# Editing a nanobody against a cytosolic protein from Fictibacillus

The target is a cytosolic protein from Fictibacillus: MDDQHLYTQALESVENARKAIEDAQGSNNPSEFQQAKQLLEQAHERVQQMRQTDGLSETQAQKLFHAHEHLRHLQETTNAIEATRYE

The starting nanobody, numbered sequentially along its chain: EVQLLESGGGLVQPGGSLRLSCAASGFPFRYFAMSWVRQAPGKGPEWVSGIWGSSGTTYYADSVKGRFTISRDNSKNTLYLQMNSLRAEDTAVYYCARGWPFGDRREFDYRGQGTLVTVSS

Backbone model:
């Protein structure tokens, strides 16, 4: 698997996590929320690995930086949901 | 809870075909990568094929490329493996698994109980 495949999958994993969290917020399904958290963790790992990869273009590095910032925001949202639901 | 249930295994002659199904529940199936993993008697598990979430990009082990086709139906939460031109060495228990090989971190966090495929004359 080449680095361009992995780069694309990293960005797609962020969007998948965002959609899964959004769907879980709209549903009253605890299992979907826990699984959305798994997607978020996977997205963090994929983005982190790619940000440490040599040979990325300046554009790719900037997109990964923005993806990382988006993941931080999603994580904060997820933490807030969890604190409210599981008190 | 996450559940994965395989079906469609059986006895088939060499050169034959078989279609495996995996019913998934308890998670947002469409966003997760899914794989088929097989285990022949007395051997370790072997990754067979995987399909990425959302985009549906497919991947195959060299041993099955051109003979097997992985697919998914997100509206039915179902994963499929179409197996053609079957051979004796394809005899194994086939597992539906969540995840697929990716870079250095190959992880499968859930798998079903498996369905037996026997290829024999």
């Amino acid at each position: 698997m080449d680095d361009q495949h992995l780069y694309t999958q990293a960005l797609e994993s962020v969007e998948n996590a965002r959609k899964a969290i959004e769907d879980a917020q709209g549903s009253n399904n605890p299992s979907e929320f826990q699984q959305a958290k798994q997607l978020l963790e996977q997205a963090h790992e994929r983005v982190q690995q790619m940000r440490q990869t040599d040979g990325l273009s300046e554009t790719q590095a900037q997109k990964l930086f923005h993806a990382h910032e988006h993941l931080r925001h999603l994580q904060e949202t997820t933490n807030a949901i969890e604190a409210t639901r599981y008190e | 809870e996450v559940q994965l249930l395989e079906s469609g295994g059986g006895l088939v002659q060499p050169g034959g075909s078989l279609r495996l199904s995996c019913a998934a529940s308890g998670f947002p199936f469409r966003y997760f990568a899914m794989s088929w993993v097989r285990q022949a008697p007395g051997k370790g598990p072997e990754w067979v094929s995987g399909i990425w979430g959302s985009s549906g990009t497919t991947y195959y082990a060299d041993s099955v490329k051109g003979r097997f086709t992985i697919s998914r139906d997100n509206s039915k939460n179902t994963l499929y493996l179409q197996m053609n031109s079957l051979r004796a060495e394809d005899t194994a228990v086939y597992y539906c698994a969540r995840g697929w090989p990716f870079g250095d971190r190959r992880e499968f966090d859930y798998r079903g109980q498996g369905t037996l495929v026997t290829v024999s004359s």

Every structure and outcome here is a computer prediction, with nothing measured in the lab.

## Mutant 1: P28T+P101G+G103L

Q: What does P28T+P101G+G103L do, replacing prolines in the binder's CDR1 and CDR3 loops and adding a leucine to CDR3?

A: Predicted affinity rises, and this mutant becomes the current lead. Binder Pro28 only grazes the target, whereas Thr28 packs against target Glu32 and hydrogen-bonds to Gln35. Leu103 turns a glancing contact into packing against target Leu6, Gln9 and Arg46, while position 101 stays marginal. The pose also shifts: binder Arg30 and Tyr31 gain polar contacts with target Glu32, Tyr31 trades packing on target Asn16 and Lys19 for Asp23, and binder Phe27 loosens from Gln35. No single edit can take the credit.

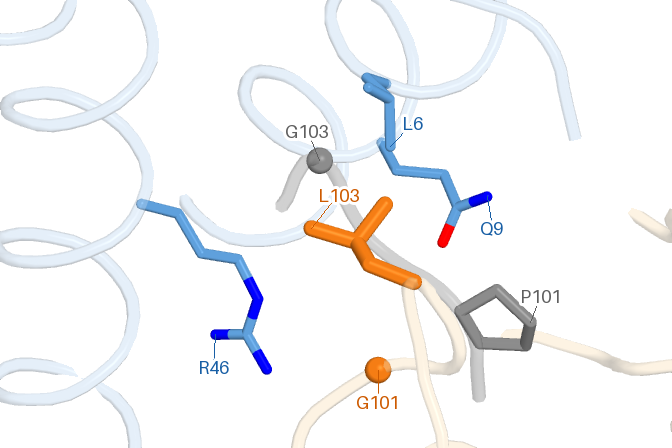
G103L and P101G near target Leu6, Gln9 and Arg46, with the old binder laid onto the new pose, old side chains gray, new ones orange and target residues blue. Dashes in these pictures mark polar contacts in a single prediction; the text goes by what most predictions agree on, which may be fewer bonds.

## Mutant 2: F27N+W52T+S54H

Q: How does F27N+W52T+S54H fare, with smaller polar residues replacing aromatics in CDR1 and CDR2, and histidine replacing a serine?

A: Predicted binding is greatly reduced, and no reliable pose emerges. In the current lead, Trp52 lies across target Gln9, Glu12, Ser13 and Asn16, Ser54 hydrogen-bonds to Asn16, and Phe27 just brushes target Gln35. Losing tryptophan's broad cover of the helix is a plausible cause, though not an isolated one.

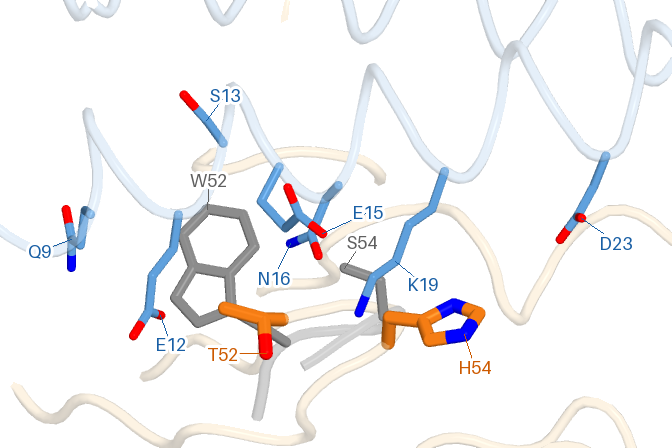
W52T and S54H beside target Gln9, Glu12, Asn16 and Lys19.

## Mutant 3: R30Y+S55G+T57S

Q: What follows from R30Y+S55G+T57S, which removes a CDR1 charge and trims CDR2?

A: The combination is computed to be strongly unfavorable. The current lead's Arg30 forms salt bridges with target Asp23 and Glu32, while its Ser55 and Thr57 hydrogen-bond to target Glu12. The mutant cannot be placed with confidence, but it probably leaves these acidic residues with poorer partners.

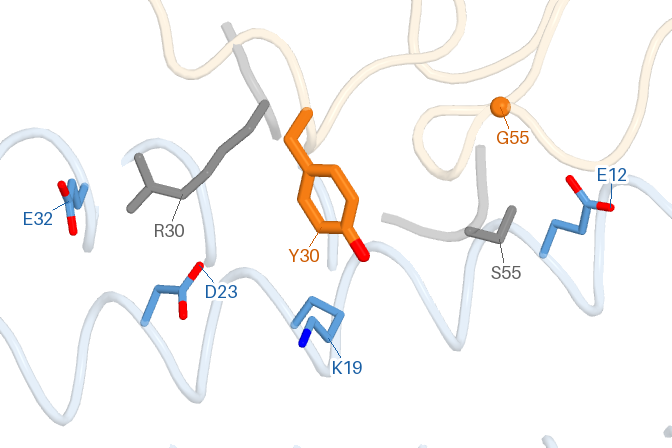
R30Y and S55G with target Glu12, Lys19, Asp23 and Glu32.

## Mutant 4: L103D

Q: What happens when L103D puts an acid in place of the CDR3 leucine?

A: Predicted affinity falls sharply, and the pose becomes uncertain. Binder Leu103 rests against target Leu6, Gln9 and Arg46. Aspartate might seem a natural partner for that arginine, but it offers little nonpolar surface and is costly to strip of water, which may outweigh any attraction.

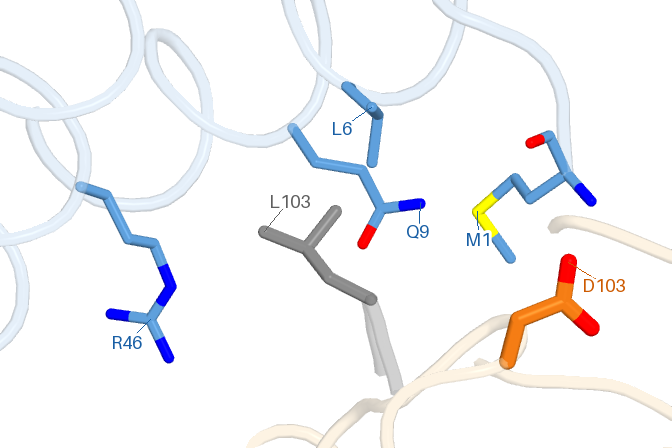
L103D laid onto the earlier pose, near target Met1, Leu6, Gln9 and Arg46.

## Mutant 5: Y59L+W100S+G101E

Q: Where does Y59L+W100S+G101E, spanning CDR2 and CDR3, take the design?

A: Predicted binding is much reduced, with no dependable pose. In the current lead, Tyr59 packs against target Gln9, Trp100 covers target Gln38, Leu39 and Gln42, and Gly101 skims target Arg46. Lost packing or a less flexible loop could be responsible, and the edits cannot be separated.

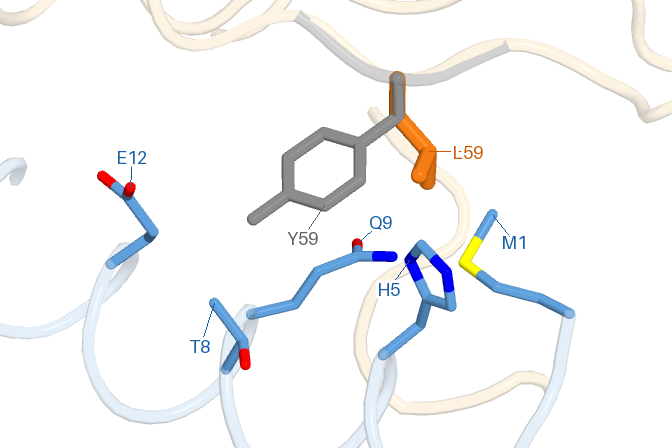
Y59L laid onto the earlier pose, near target His5, Thr8 and Gln9.

## Mutant 6: F32R+G53R+G101R

Q: What comes of placing an arginine in each CDR with F32R+G53R+G101R?

A: Predicted affinity drops steeply, and the binder has no settled placement. Before the edits, binder Phe32 packs against target Gln35, while Gly53 and Gly101 lightly touch target Asn16 and Arg46, respectively. Long, charged side chains may crowd these sites, and Arg101 could also repel Arg46.

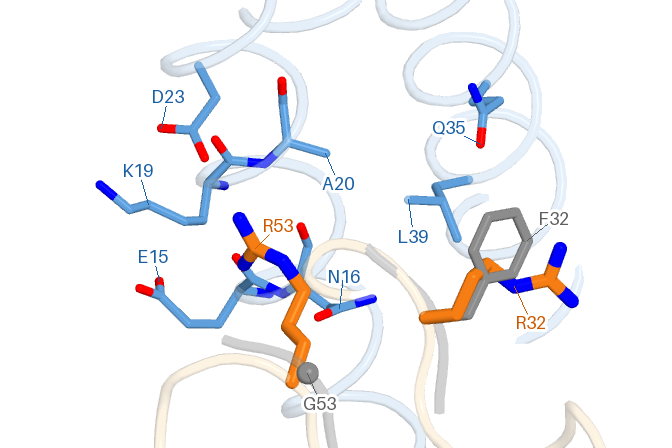
G53R and F32R laid onto the earlier pose, near target Asn16, Lys19, Gln35 and Leu39.

## Mutant 7: Y31L

Q: How does the design respond to Y31L, an aromatic-to-aliphatic edit in CDR1?

A: It is computed to be highly unfavorable. Binder Tyr31 packs against target Ala20, Asp23, Glu32, Gln35 and Leu39 and hydrogen-bonds to Glu32. Leucine keeps only the Ala20 and Leu39 packing and a backbone hydrogen bond to target Asn16. Elsewhere, binder Thr57 loses its bond to target Glu12, and Leu103 its packing on target Gln9. This site appears to need tyrosine's reach and hydroxyl as well as its hydrophobicity.

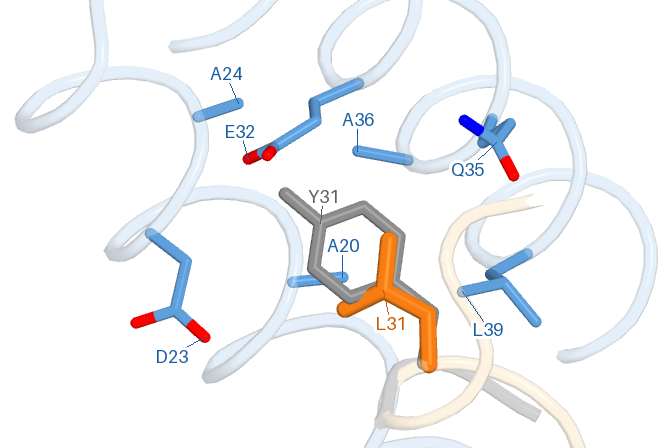
Y31L among target Ala20, Asp23, Glu32, Gln35 and Leu39.

## Mutant 8: R30K+Y59N+L103Q

Q: What is the effect of R30K+Y59N+L103Q, which keeps CDR1's charge and puts amides in CDR2 and CDR3?

A: Predicted binding is severely reduced, leaving no trustworthy pose. Lysine may not reproduce binder Arg30's pairing with target Asp23 and Glu32, and the amides replace Tyr59 and Leu103, which both pack against target Gln9. As with L103D, a polar residue at 103 may fit poorly, although here it is not tested alone.

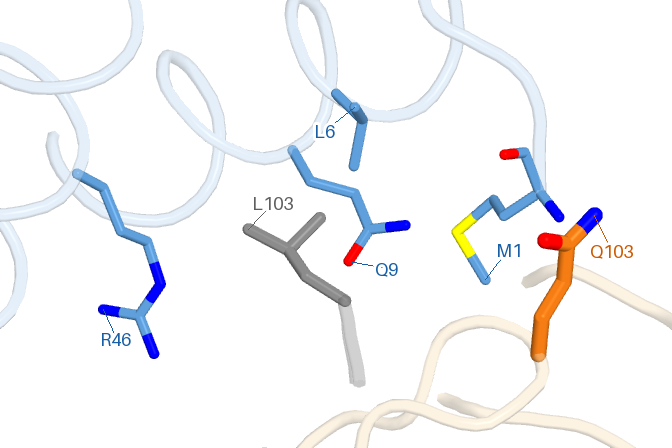
L103Q laid onto the earlier pose, beside target Leu6, Gln9 and Arg46.

## Mutant 9: T28K+R30S+L103G

Q: What if T28K+R30S+L103G moves CDR1's positive charge and restores the starting glycine at 103?

A: A large fall in predicted affinity follows, and the pose is unresolved. The binder gives up the threonine that bonds to target Gln35, the arginine that pairs with target Asp23 and Glu32, and the leucine that packs around target Gln9. Any of these losses could contribute.

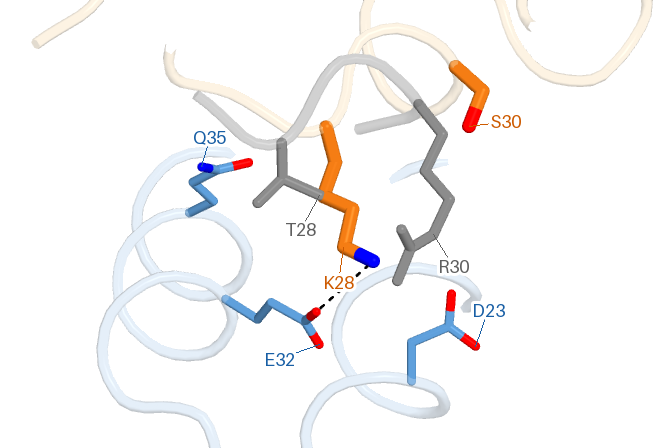
T28K and R30S near target Asp23, Glu32 and Gln35.

## Mutant 10: S54N+S55R+F102W

Q: How do the larger CDR2 and CDR3 side chains of S54N+S55R+F102W perform?

A: Together they are computed to be very unfavorable. The binder serines' hydrogen bonds to target Asn16 and Glu12 give way to faint contacts. Trp102 keeps phenylalanine's packing on target Gln9 and adds Ala10 and Arg46. Binder Trp52 gains a bond to Glu12, Trp100 swaps target Gln42 for Gln9, and framework Trp47 leaves target Met1. The gains apparently fail to make up for the losses.

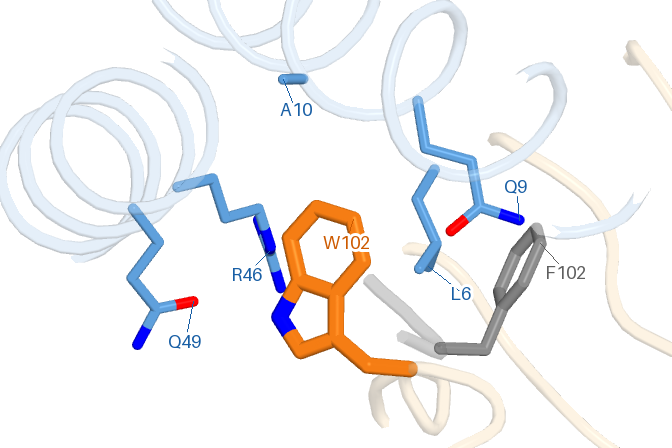
F102W near target Gln9, Ala10 and Arg46, with the old binder laid onto the new pose.

## Mutant 11: W100P

Q: What does W100P do, exchanging a CDR3 tryptophan for proline?

A: Predicted binding is improved, and W100P joins the current lead. Binder Trp100 packs against target Gln38, Leu39 and Gln42 and makes a backbone hydrogen bond to Arg46, whereas proline merely grazes Gln9 and Arg46. Binder Trp47, Phe102 and Leu103 also lose packing, so the contacts do not explain the gain. Proline may favor a useful loop shape, which the serine in mutant 5 would not enforce.

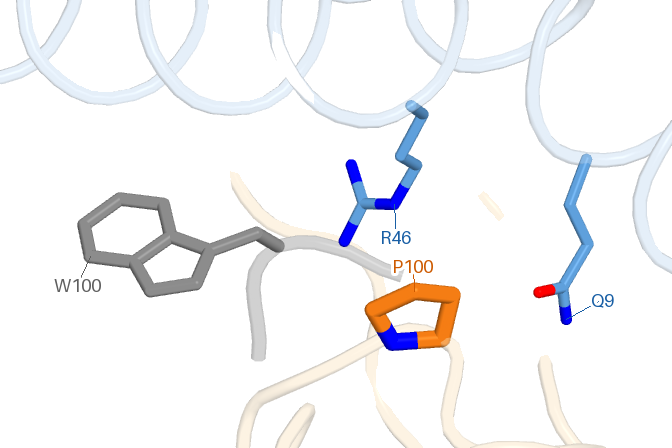
W100P near target Gln9 and Arg46, with the old binder laid onto the new pose.

## Mutant 12: D104N

Q: What results when D104N turns a CDR3 acid into its amide?

A: Predicted affinity falls a long way, and no convincing pose is found. Binder Asp104 has no consistent contact with the target, so the interface offers no direct explanation. Its charge may help organize the loop itself.

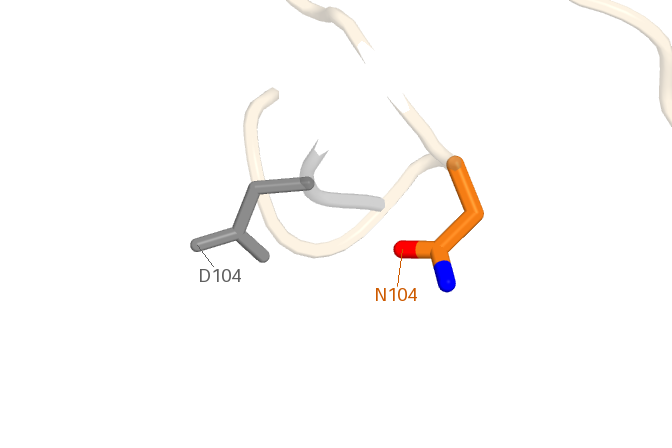
D104N laid onto the earlier pose, with no target residue close enough to draw.

## Mutant 13: G101D+F102Y+E107K

Q: How does G101D+F102Y+E107K turn out, rearranging CDR3's charges and adding a hydroxyl?

A: Predicted binding is heavily reduced, and the placement is doubtful. In the current lead, Glu107 forms a salt bridge with target Arg46, Phe102 packs against target His5, and Gly101 makes no lasting contact. Reversing the charge that faces Arg46 is a likely contributor, though the other edits may share the blame.

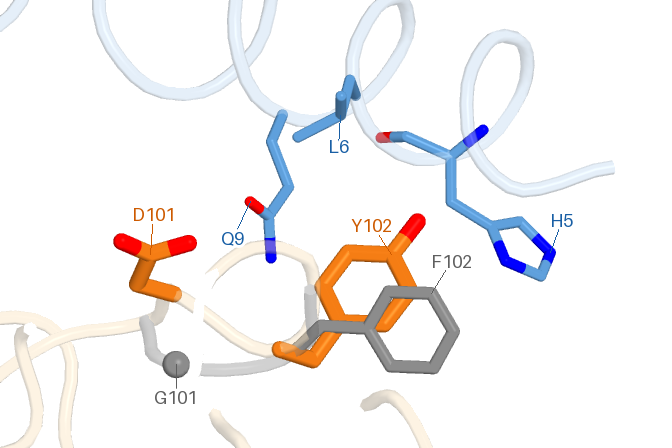
F102Y and G101D laid onto the earlier pose, near target His5, Leu6 and Gln9.

## Mutant 14: F32L

Q: What happens with F32L, which keeps this CDR1 position hydrophobic but removes its ring?

A: The edit is computed to be strongly unfavorable. In the current lead, Phe32 lies against target Gln35, Gln38 and Leu39. The mutant gives no reliable pose to inspect, but a flat ring probably covers this stretch of helix better than branched leucine does.

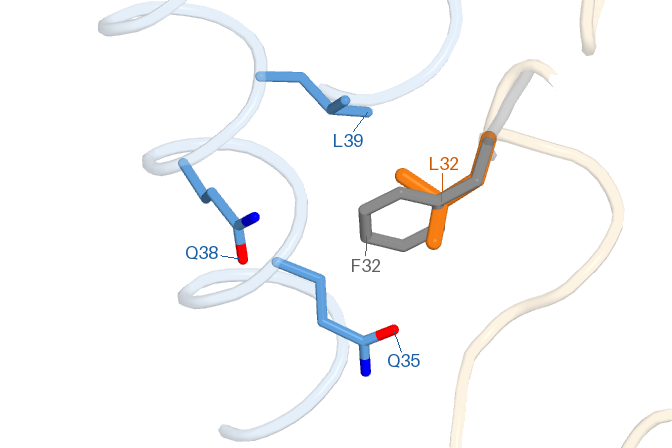
F32L laid onto the earlier pose, beside target Gln35, Gln38 and Leu39.

## Mutant 15: S54R

Q: What does S54R bring, placing a long, basic side chain in CDR2?

A: Predicted affinity drops sharply, with the pose left undetermined. Binder Ser54 sits against target Lys19, so arginine plausibly brings both crowding and charge repulsion. The histidine and asparagine tried here also fit a preference for small size, although each comes with other edits.

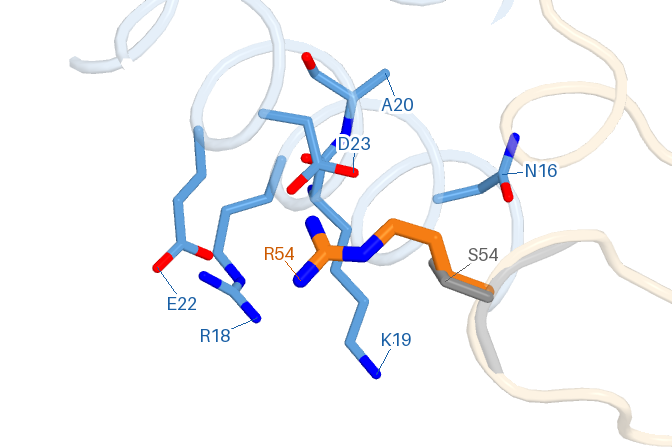
S54R laid onto the earlier pose, near target Asn16, Arg18, Lys19 and Asp23.

## Mutant 16: T28A

Q: How does the design fare when T28A shortens the CDR1 threonine?

A: Predicted binding is greatly reduced, and the binder cannot be positioned reliably. Its Thr28 hydrogen-bonds to target Gln35 through both backbone and side chain. Alanine has no hydroxyl, which suggests that the side-chain bond helps anchor CDR1.

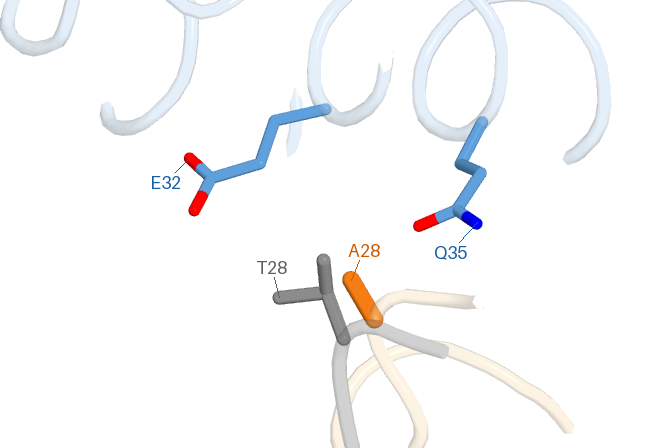
T28A beside target Glu32 and Gln35.

## Mutant 17: F102G

Q: What follows when F102G removes a CDR3 side chain altogether?

A: The edit is computed to be favorable and is carried into the current lead. Binder Phe102 packs against target His5, while Gly102 only brushes Gln9 and Arg46. Elsewhere, binder Trp47 regains target Met1 and Pro100 settles against target Gln38, although Leu103 leaves target Leu6. Glycine may let its neighbors seat better, consistent with the poor showing of the mutants carrying tryptophan or tyrosine here.

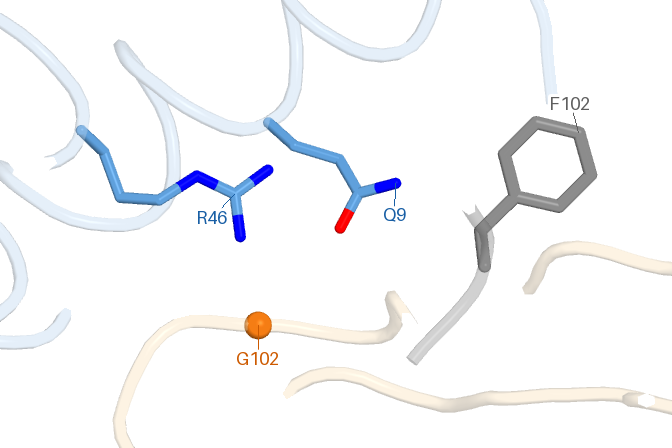
F102G near target Gln9 and Arg46, with the old binder laid onto the new pose.

## Mutant 18: Y31W+T57D+D109Y

Q: What is the outcome of Y31W+T57D+D109Y, which enlarges a CDR1 ring, adds an acid to CDR2 and removes one from CDR3?

A: Predicted affinity falls steeply, and no credible pose remains. In the current lead, Tyr31 hydrogen-bonds to target Glu32 and the Ala24 backbone, Thr57 to target Glu12, and Asp109 to target Gln38. Tryptophan lacks tyrosine's hydroxyl and Asp57 could repel Glu12, but the individual effects are unknown.

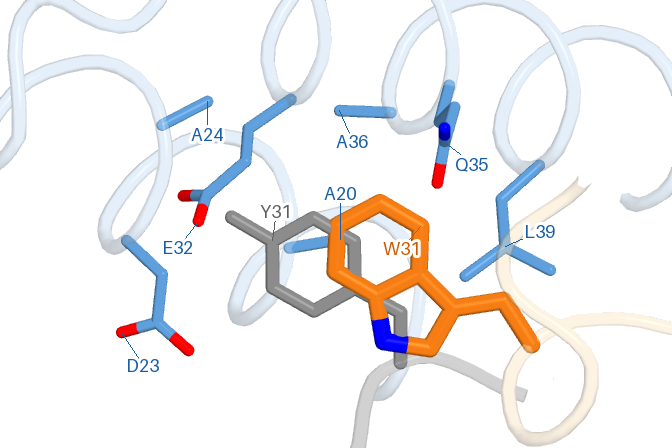
Y31W among target Ala20, Asp23, Ala24, Glu32, Gln35 and Leu39.

## The final design: P28T+W100P+P101G+F102G+G103L

The best design is mutant 17, which carries forward the edits of mutants 1 and 11. Its predicted binding is greatly improved over the start, and its interface is modelled with confidence.

Its sequence: EVQLLESGGGLVQPGGSLRLSCAASGFTFRYFAMSWVRQAPGKGPEWVSGIWGSSGTTYYADSVKGRFTISRDNSKNTLYLQMNSLRAEDTAVYYCARGPGGLDRREFDYRGQGTLVTVSS

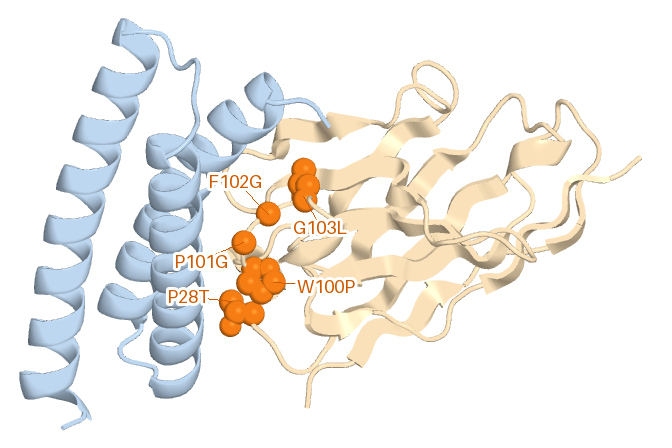
The whole final complex, with the target pale blue, the binder pale orange and side chains that differ from the start as orange spheres.

## What this target wants from a binder

On this largely helical surface, the predictions favor a CDR1 that combines rings with polar partners. Binder Thr28 bonds to target Gln35, Tyr31 spans target Ala20, Asp23, Glu32 and Leu39, and Phe32 covers Gln35 and Leu39. Single edits support each of these choices. Binder Arg30 pairs with target Asp23 and Glu32, though it is tested only in combinations.

In CDR2, they favor the broad ring of Trp52 along the target helix from Gln9 to Asn16, with small hydroxyl residues at 54, 55 and 57 serving target Asn16 and Glu12. Only position 54 is tested alone.

In CDR3, they favor proline at 100, glycines at 101 and 102, and leucine at 103 against target Gln9. The binder's acids appear worth keeping: Glu107 for target Arg46, Asp109 for target Gln38, and Asp104 even without a steady contact.

The predictions argue against leucine in place of the rings at 31 and 32, alanine at 28, arginine at 54 and an acid at 103. They also caution against adding bulk just to gain contacts, since smaller residues at 100 and 102 raise predicted affinity.